Interviewer: The target is a bacterial acylphosphatase: MKQVYLLVSGFVQGVGYRAFVRREAEKLGLTGWVRNLSDNRVEVVVQSSDKKTLEKFVKICEKGPFLAEVRDTAIEWQEPSETFSEFEQKPSV

The starting nanobody, numbered sequentially along the chain, is: DVQLQASGGGSVQAGGSLRLSCVASQNTSLFDSLGWYRQVPGSQRERVALIYEGETYYAGSVEGRFTISRDNAKNSIYLQMNNLKPEDSAVYYCRAASDFPYWGQGTQVTVSS

Co-folded model of the target and the binder:
């Protein structure tokens, strides 16, 4: 199991970004979560058994939905401390 | 409403092969994602193989041994499973998704050592 942490900056809140991320993760069979941060960024954690699927998902998040304007995506590959069973849209913080 | 019918499961010795088939009630070109998942009792359903945007993706445990394919003319997706191992024993489900996922009924695969 491999894990990626994403921190997404730009015009990414209030434009359907989180719903887009959840839909694409579900289509790719990925688990994890997405949430808004109070500093206008979006935080994503995603897991998969294979790196190729995670790399595809990162590119999808960098593009975003039509109305979003992604300026930067900070990416960190991590060792998972837990296994997620679904892809969840978590409360904003 | 979309219905998916999976078949082709069975019992096989380790090292053997099986081919699973899944027939959709609608044209498979209407879906963004077509895939195979598997589940053993007491575990979560795991993604095994996927077609997304014309590319294929595989769980690390099956890469190089399993091949997913599609035939849009027959509204079908397939899973060719080669060099089967006892740990591949599970109920296999096909899935087709766009904005909403549809699941087939499972087909049992049992691999004896």
């Amino acid at each position: 199991m491999k894990q990626v942490y994403l921190l997404v900056s730009g015009f990414v809140q209030g434009v359907g970004y989180r719903a887009f991320v959840r839909r694409e993760a579900e289509k790719l069979g990925l688990t994890g979560w997405v949430r808004n941060l109070s500093d206008n960024r979006v935080e994503v954690v995603v897991q998969s058994s294979d790196k190729k699927t995670l790399e595809k998902f990162v590119k999808i998040c960098e593009k975003g939905p039509f109305l979003a304007e992604v300026r930067d995506t900070a990416i960190e590959w991590q060792e998972p401390s837990e296994t997620f069973s679904e892809f969840e849209q978590k409360p904003s913080v | 409403d979309v219905q998916l019918q999976a078949s082709g499961g069975g019992s096989v010795q380790a090292g053997g092969s099986l081919r699973l088939s899944c027939v959709a009630s609608q044209n498979t070109s209407l879906f963004d994602s077509l895939g195979w998942y598997r589940q053993v009792p007491g575990s979560q359903r795991e993604r095994v193989a996927l077609i997304y945007e014309g590319e294929t993706y595989y769980a690390g445990s099956v890469e190089g041994r399993f091949t997913i394919s599609r035939d849009n003319a027959k509204n079908s997706i397939y899973l060719q499973m080669n060099n089967l191992k006892p740990e591949d024993s599970a109920v296999y489900y096909c899935r087709a998704a766009s904005d909403f996922p549809y699941w087939g009924q499972g087909t049992q695969v049992t691999v004896s050592s």

Designer: All structures and binding effects here are computed predictions, not experimental measurements.

Interviewer: The binder's Y52, in CDR2, hydrogen-bonds to target E24 and rests against K27, L28, K56 and I60. What does Y52->A do to predicted affinity?

Designer: Reduces it sharply, leaving no reliable binding pose. Alanine probably leaves that helical patch uncovered.

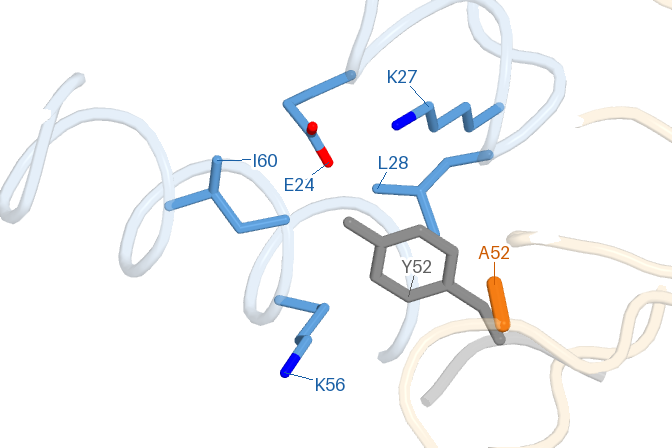
Y52->A overlaid on the earlier pose, with the old side chain gray, the new orange, and target E24, K27, L28, K56 and I60 blue. Each close-up shows one of several predicted models, with close polar atoms joined by dashes; the description keeps to bonds found in a majority of the models.

Interviewer: Binder Y58, in CDR2, only grazes target D50. What does Y58->R do to the binder's expected affinity?

Designer: Lowers it greatly, and the binder's placement becomes uncertain. That faint contact doesn't explain the loss.

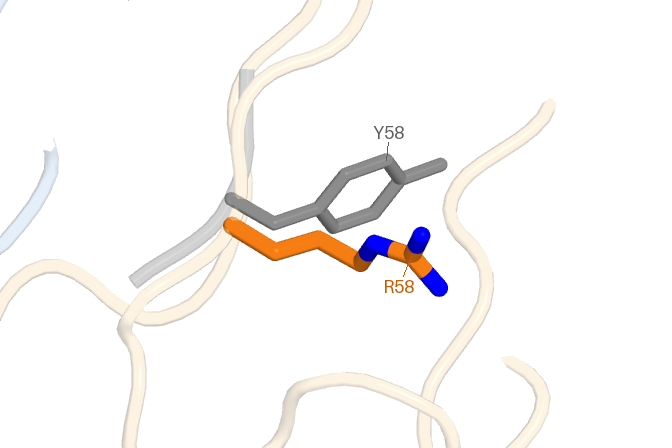
Y58->R, with no target residue close enough to show.

Interviewer: In CDR3, R95 hydrogen-bonds to the backbone of target E26. Which direction does predicted affinity move with R95->Y?

Designer: Far downward, with no dependable pose. A rigid ring probably can't reach that backbone as a flexible, positive side chain can.

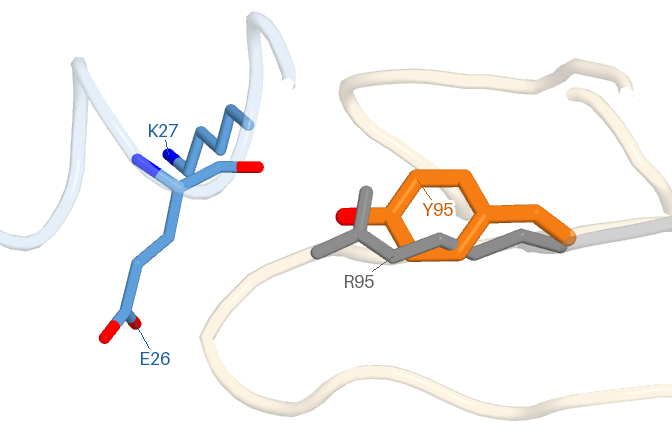
R95->Y overlaid on the earlier pose, beside target E26 and K27.

Interviewer: CDR2's Y57 lies against target K52, T53 and K56. What does Y57->S do to modelled affinity?

Designer: Reduces it severely, and no convincing complex emerges. Serine is likely too small to cover that stretch of helix.

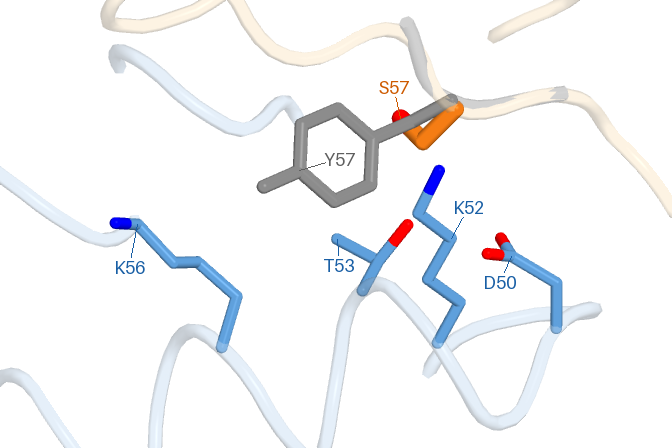
Y57->S overlaid on the earlier pose, beside target D50, K52, T53 and K56.

Interviewer: Back at binder Y52, on the target patch around L28 and I60, what does Y52->W do to predicted affinity?

Designer: Lowers it greatly, without a settled pose. Tryptophan may be too bulky, and it lacks the hydroxyl that could bond to target E24.

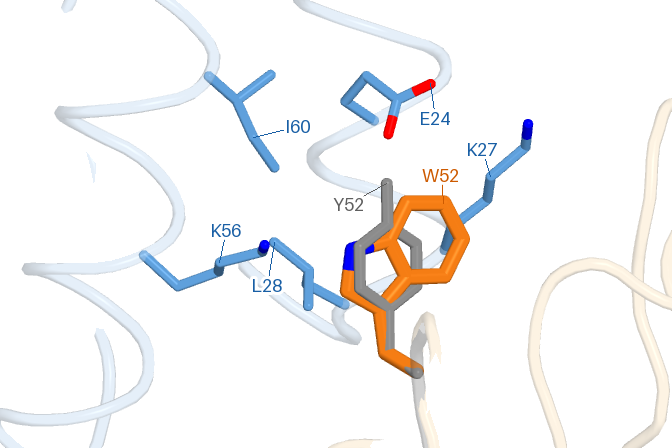
Y52->W overlaid on the earlier pose, beside target E24, K27, L28, K56 and I60.

Interviewer: CDR3's S98 brushes target K27. Which way does expected affinity move with S98->Q?

Designer: Nowhere much. Glutamine also just skims that lysine, apparently adding nothing. The starting design remains the running best.

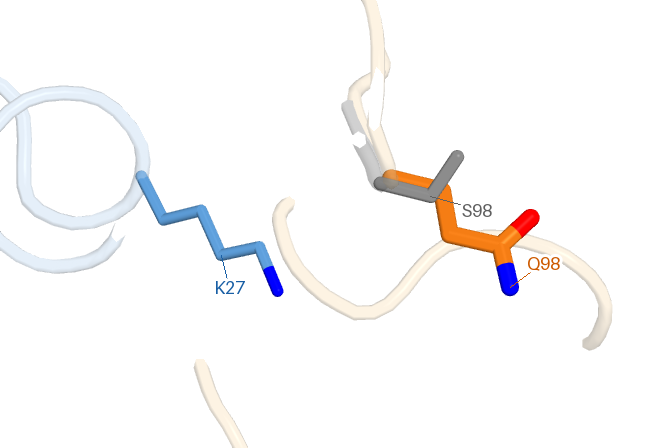
S98->Q beside target K27.

Interviewer: And what does S98->E, at that same light contact, do to predicted affinity?

Designer: Reduces it sharply, leaving no trustworthy pose. An acid near a lysine looks attractive, and the contacts don't explain the drop.

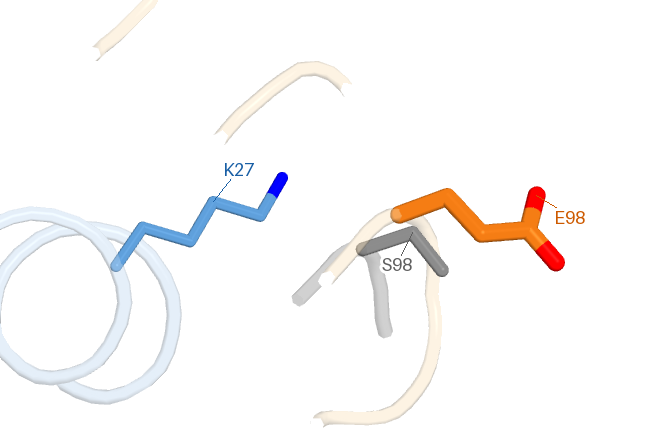
S98->E overlaid on the earlier pose, beside target K27.

Interviewer: Returning to binder Y57, against target K52, T53 and K56, what does Y57->F do to modelled affinity?

Designer: Raises it, giving a new running best. The ring keeps those contacts, while the salt bridge to target K56 passes from binder E53 to E55. The site may prefer a ring with no polar hydroxyl to bury.

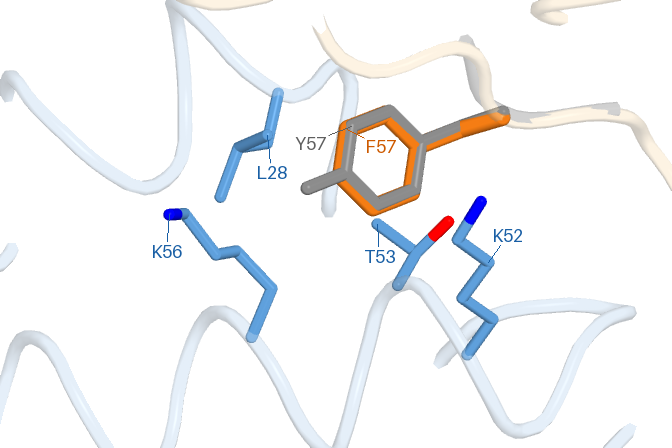
Y57->F beside target L28, K52, T53 and K56.

Interviewer: CDR2's L50 sits against target L28. Which direction does predicted affinity move with L50->W?

Designer: Steeply downward, with no reliable placement. The large ring probably crowds the interface.

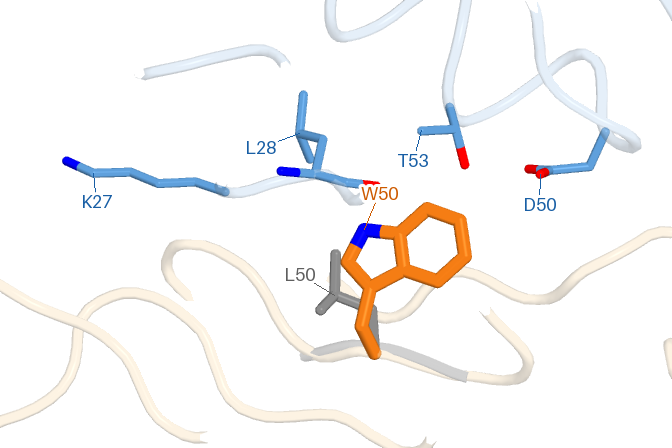
L50->W overlaid on the earlier pose, beside target K27, L28, D50 and T53.

Interviewer: CDR1's D32 forms a salt bridge with target K27. What does D32->H do to expected affinity?

Designer: Reduces it greatly. Histidine touches and hydrogen-bonds to the lysine, but that seems a poor substitute for a negative charge.

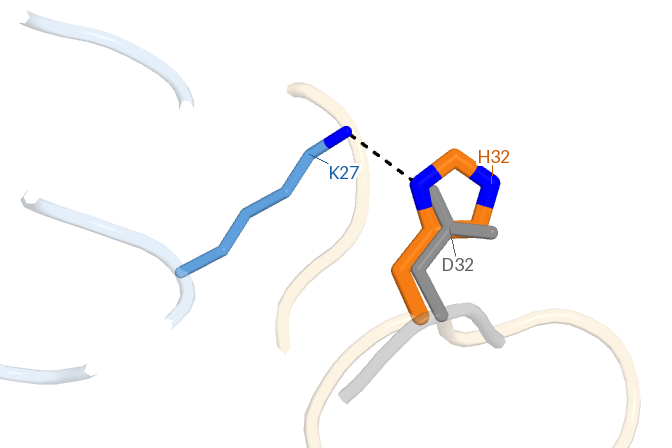
D32->H beside target K27.

Interviewer: CDR2's T56 hydrogen-bonds through its backbone to target K52. What does T56->K do to the binder's predicted affinity?

Designer: Nothing meaningful, so the mutation isn't kept. The bond survives, presumably because it needs no particular side chain. Binder E55 gains packing and a salt bridge with target K52, without evident benefit.

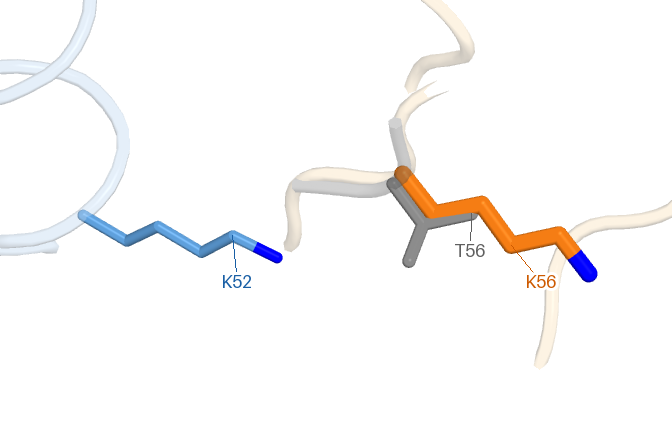
T56->K beside target K52.

Interviewer: Which way does modelled affinity move with D32->Y, replacing the salt-bridge partner of target K27?

Designer: Far downward. Tyrosine only leans on the lysine, and binder G60 loses its backbone hydrogen bond to target S49. As with histidine, the missing charge is a likely cause. Binder E55 again gains its contacts with target K52, which don't compensate.

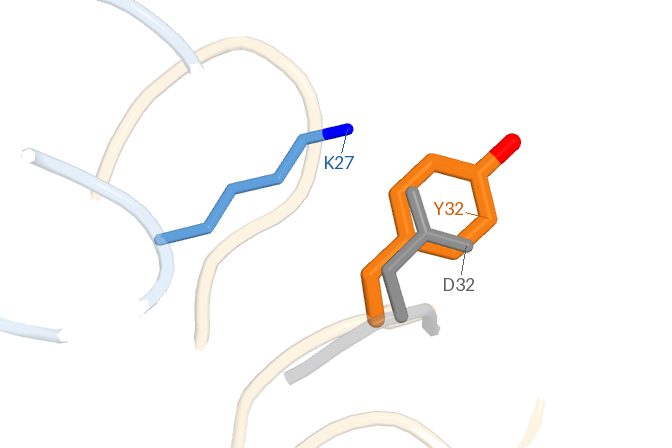
D32->Y beside target K27.

Interviewer: Binder Y52 bonds to target E24 and touches K27, L28, K56 and I60. What does Y52->R do to predicted affinity?

Designer: Reduces it severely, and the pose becomes uncertain. Arginine removes the ring and brings positive charge near the target's lysines, both plausibly harmful.

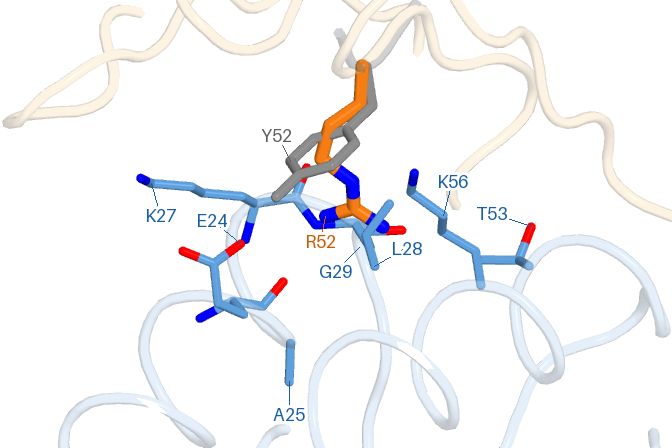
Y52->R overlaid on the earlier pose, beside target residues including E24, K27, L28 and K56.

Interviewer: CDR2's E55 now forms the salt bridge with target K56. What does E55->S do to expected affinity?

Designer: Lowers it greatly, with no credible complex. Short, neutral serine presumably can't replace that charge pairing.

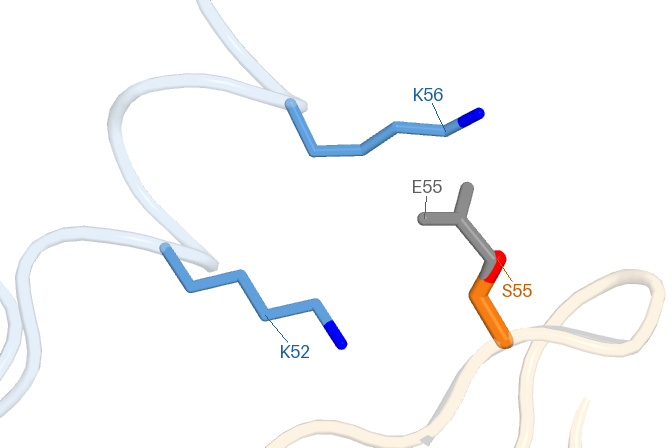
E55->S overlaid on the earlier pose, beside target K52 and K56.

Interviewer: Binder R95 bonds to the backbone of target E26. Which direction does predicted affinity move with R95->K?

Designer: Upward, so it joins Y57->F in the running best. Lysine makes the same bond, so the contacts don't explain the gain, though a slimmer positive tip may fit more easily.

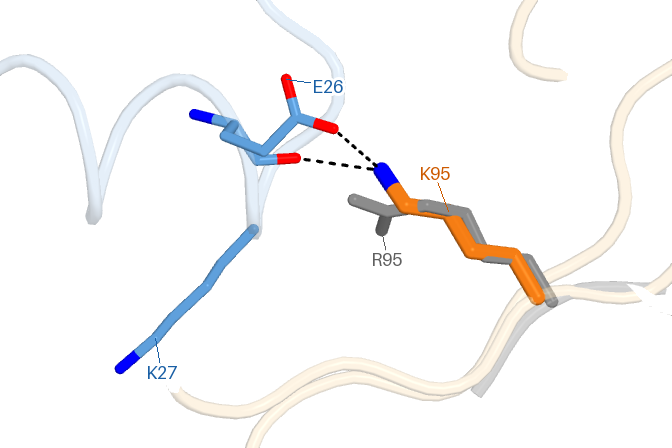
R95->K beside target E26 and K27.

Interviewer: Binder Y58 skims target D50. What does Y58->F do to modelled affinity?

Designer: Leaves it about the same, so tyrosine stays. Phenylalanine makes the same faint contact. Given the arginine result, the ring may matter more than the hydroxyl.

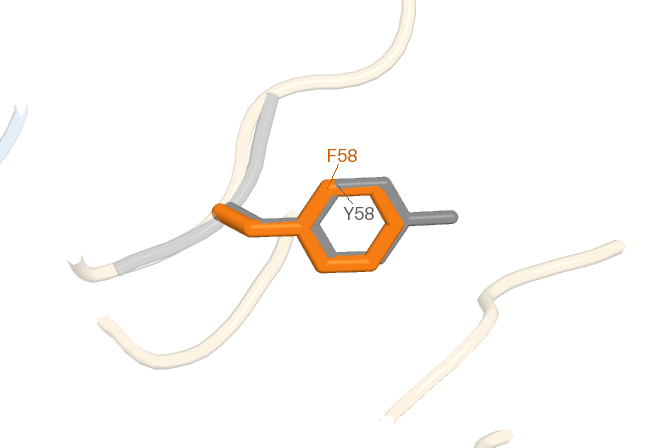
Y58->F, with no target residue near enough to draw.

Interviewer: Binder L50 rests on target L28. What does L50->V do to the binder's predicted affinity?

Designer: Raises it, and this design becomes the running best. Valine still touches target L28, which binder F57 now reaches too, and binder Y52 settles against target E24. A smaller side chain may let those rings sit closer, although binder E53 ends up near the like charge of E24.

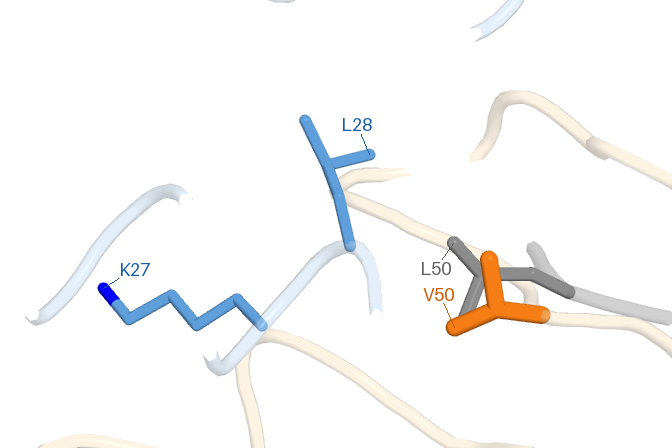
L50->V beside target K27 and L28.

Interviewer: Binder F57 now contacts target L28, K52, T53 and K56. Which way does expected affinity move with F57->Y?

Designer: Far downward, with no dependable pose, so phenylalanine stays. The starting design accommodates tyrosine, but the closer packing around target L28 may now leave no room for its hydroxyl.

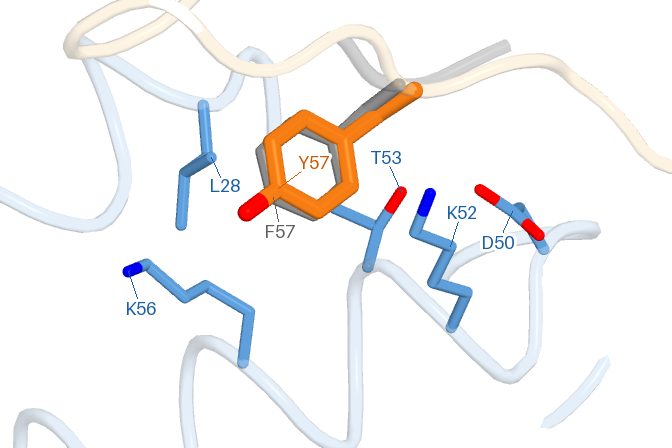
F57->Y overlaid on the earlier pose, beside target L28, D50, K52, T53 and K56.

Interviewer: Which design is best overall?

Designer: L50->V/Y57->F/R95->K, predicted to bind far better than the start, with a confidently modelled interface: DVQLQASGGGSVQAGGSLRLSCVASQNTSLFDSLGWYRQVPGSQRERVAVIYEGETFYAGSVEGRFTISRDNAKNSIYLQMNNLKPEDSAVYYCKAASDFPYWGQGTQVTVSS

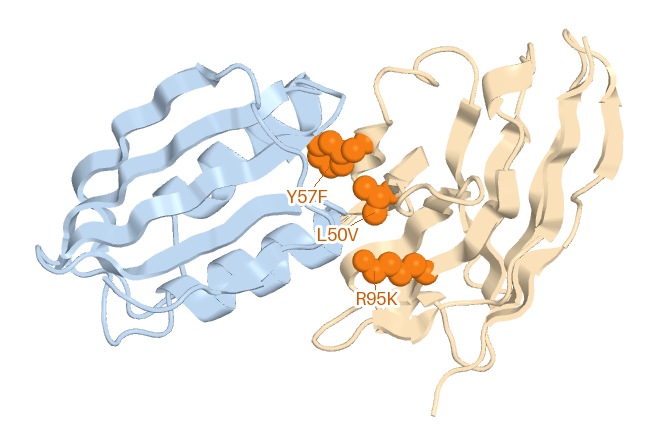
The final complex, with the target pale blue, the binder pale orange and the mutated side chains as orange spheres.

Interviewer: What does this target want from a binder?

Designer: The predictions favor closely fitted CDR2 rings on the target's helices around L28 and K56: tyrosine at binder position 52 and phenylalanine at 57, with a compact valine at 50.

They also favor complementary charges around those rings. Binder D32 and E55 pair with target K27 and K56, while binder K95 bonds to the backbone of target E26 and, in the final design, forms a salt bridge with it too. Framework R47 contacts target L28, G29, S48, D50 and T53, and binder Y37, Q44, G60 and S33 add further contacts, though no mutation tests these positions.

The predictions argue against removing the acids at binder positions 32 and 55, replacing Y52, putting large rings at 50 or 95, shrinking 57 or restoring its hydroxyl. Positions 56, 58 and 98 allow some change, but arginine at 58 and glutamate at 98 are strongly disfavored, so even a light contact can be sensitive to mutation.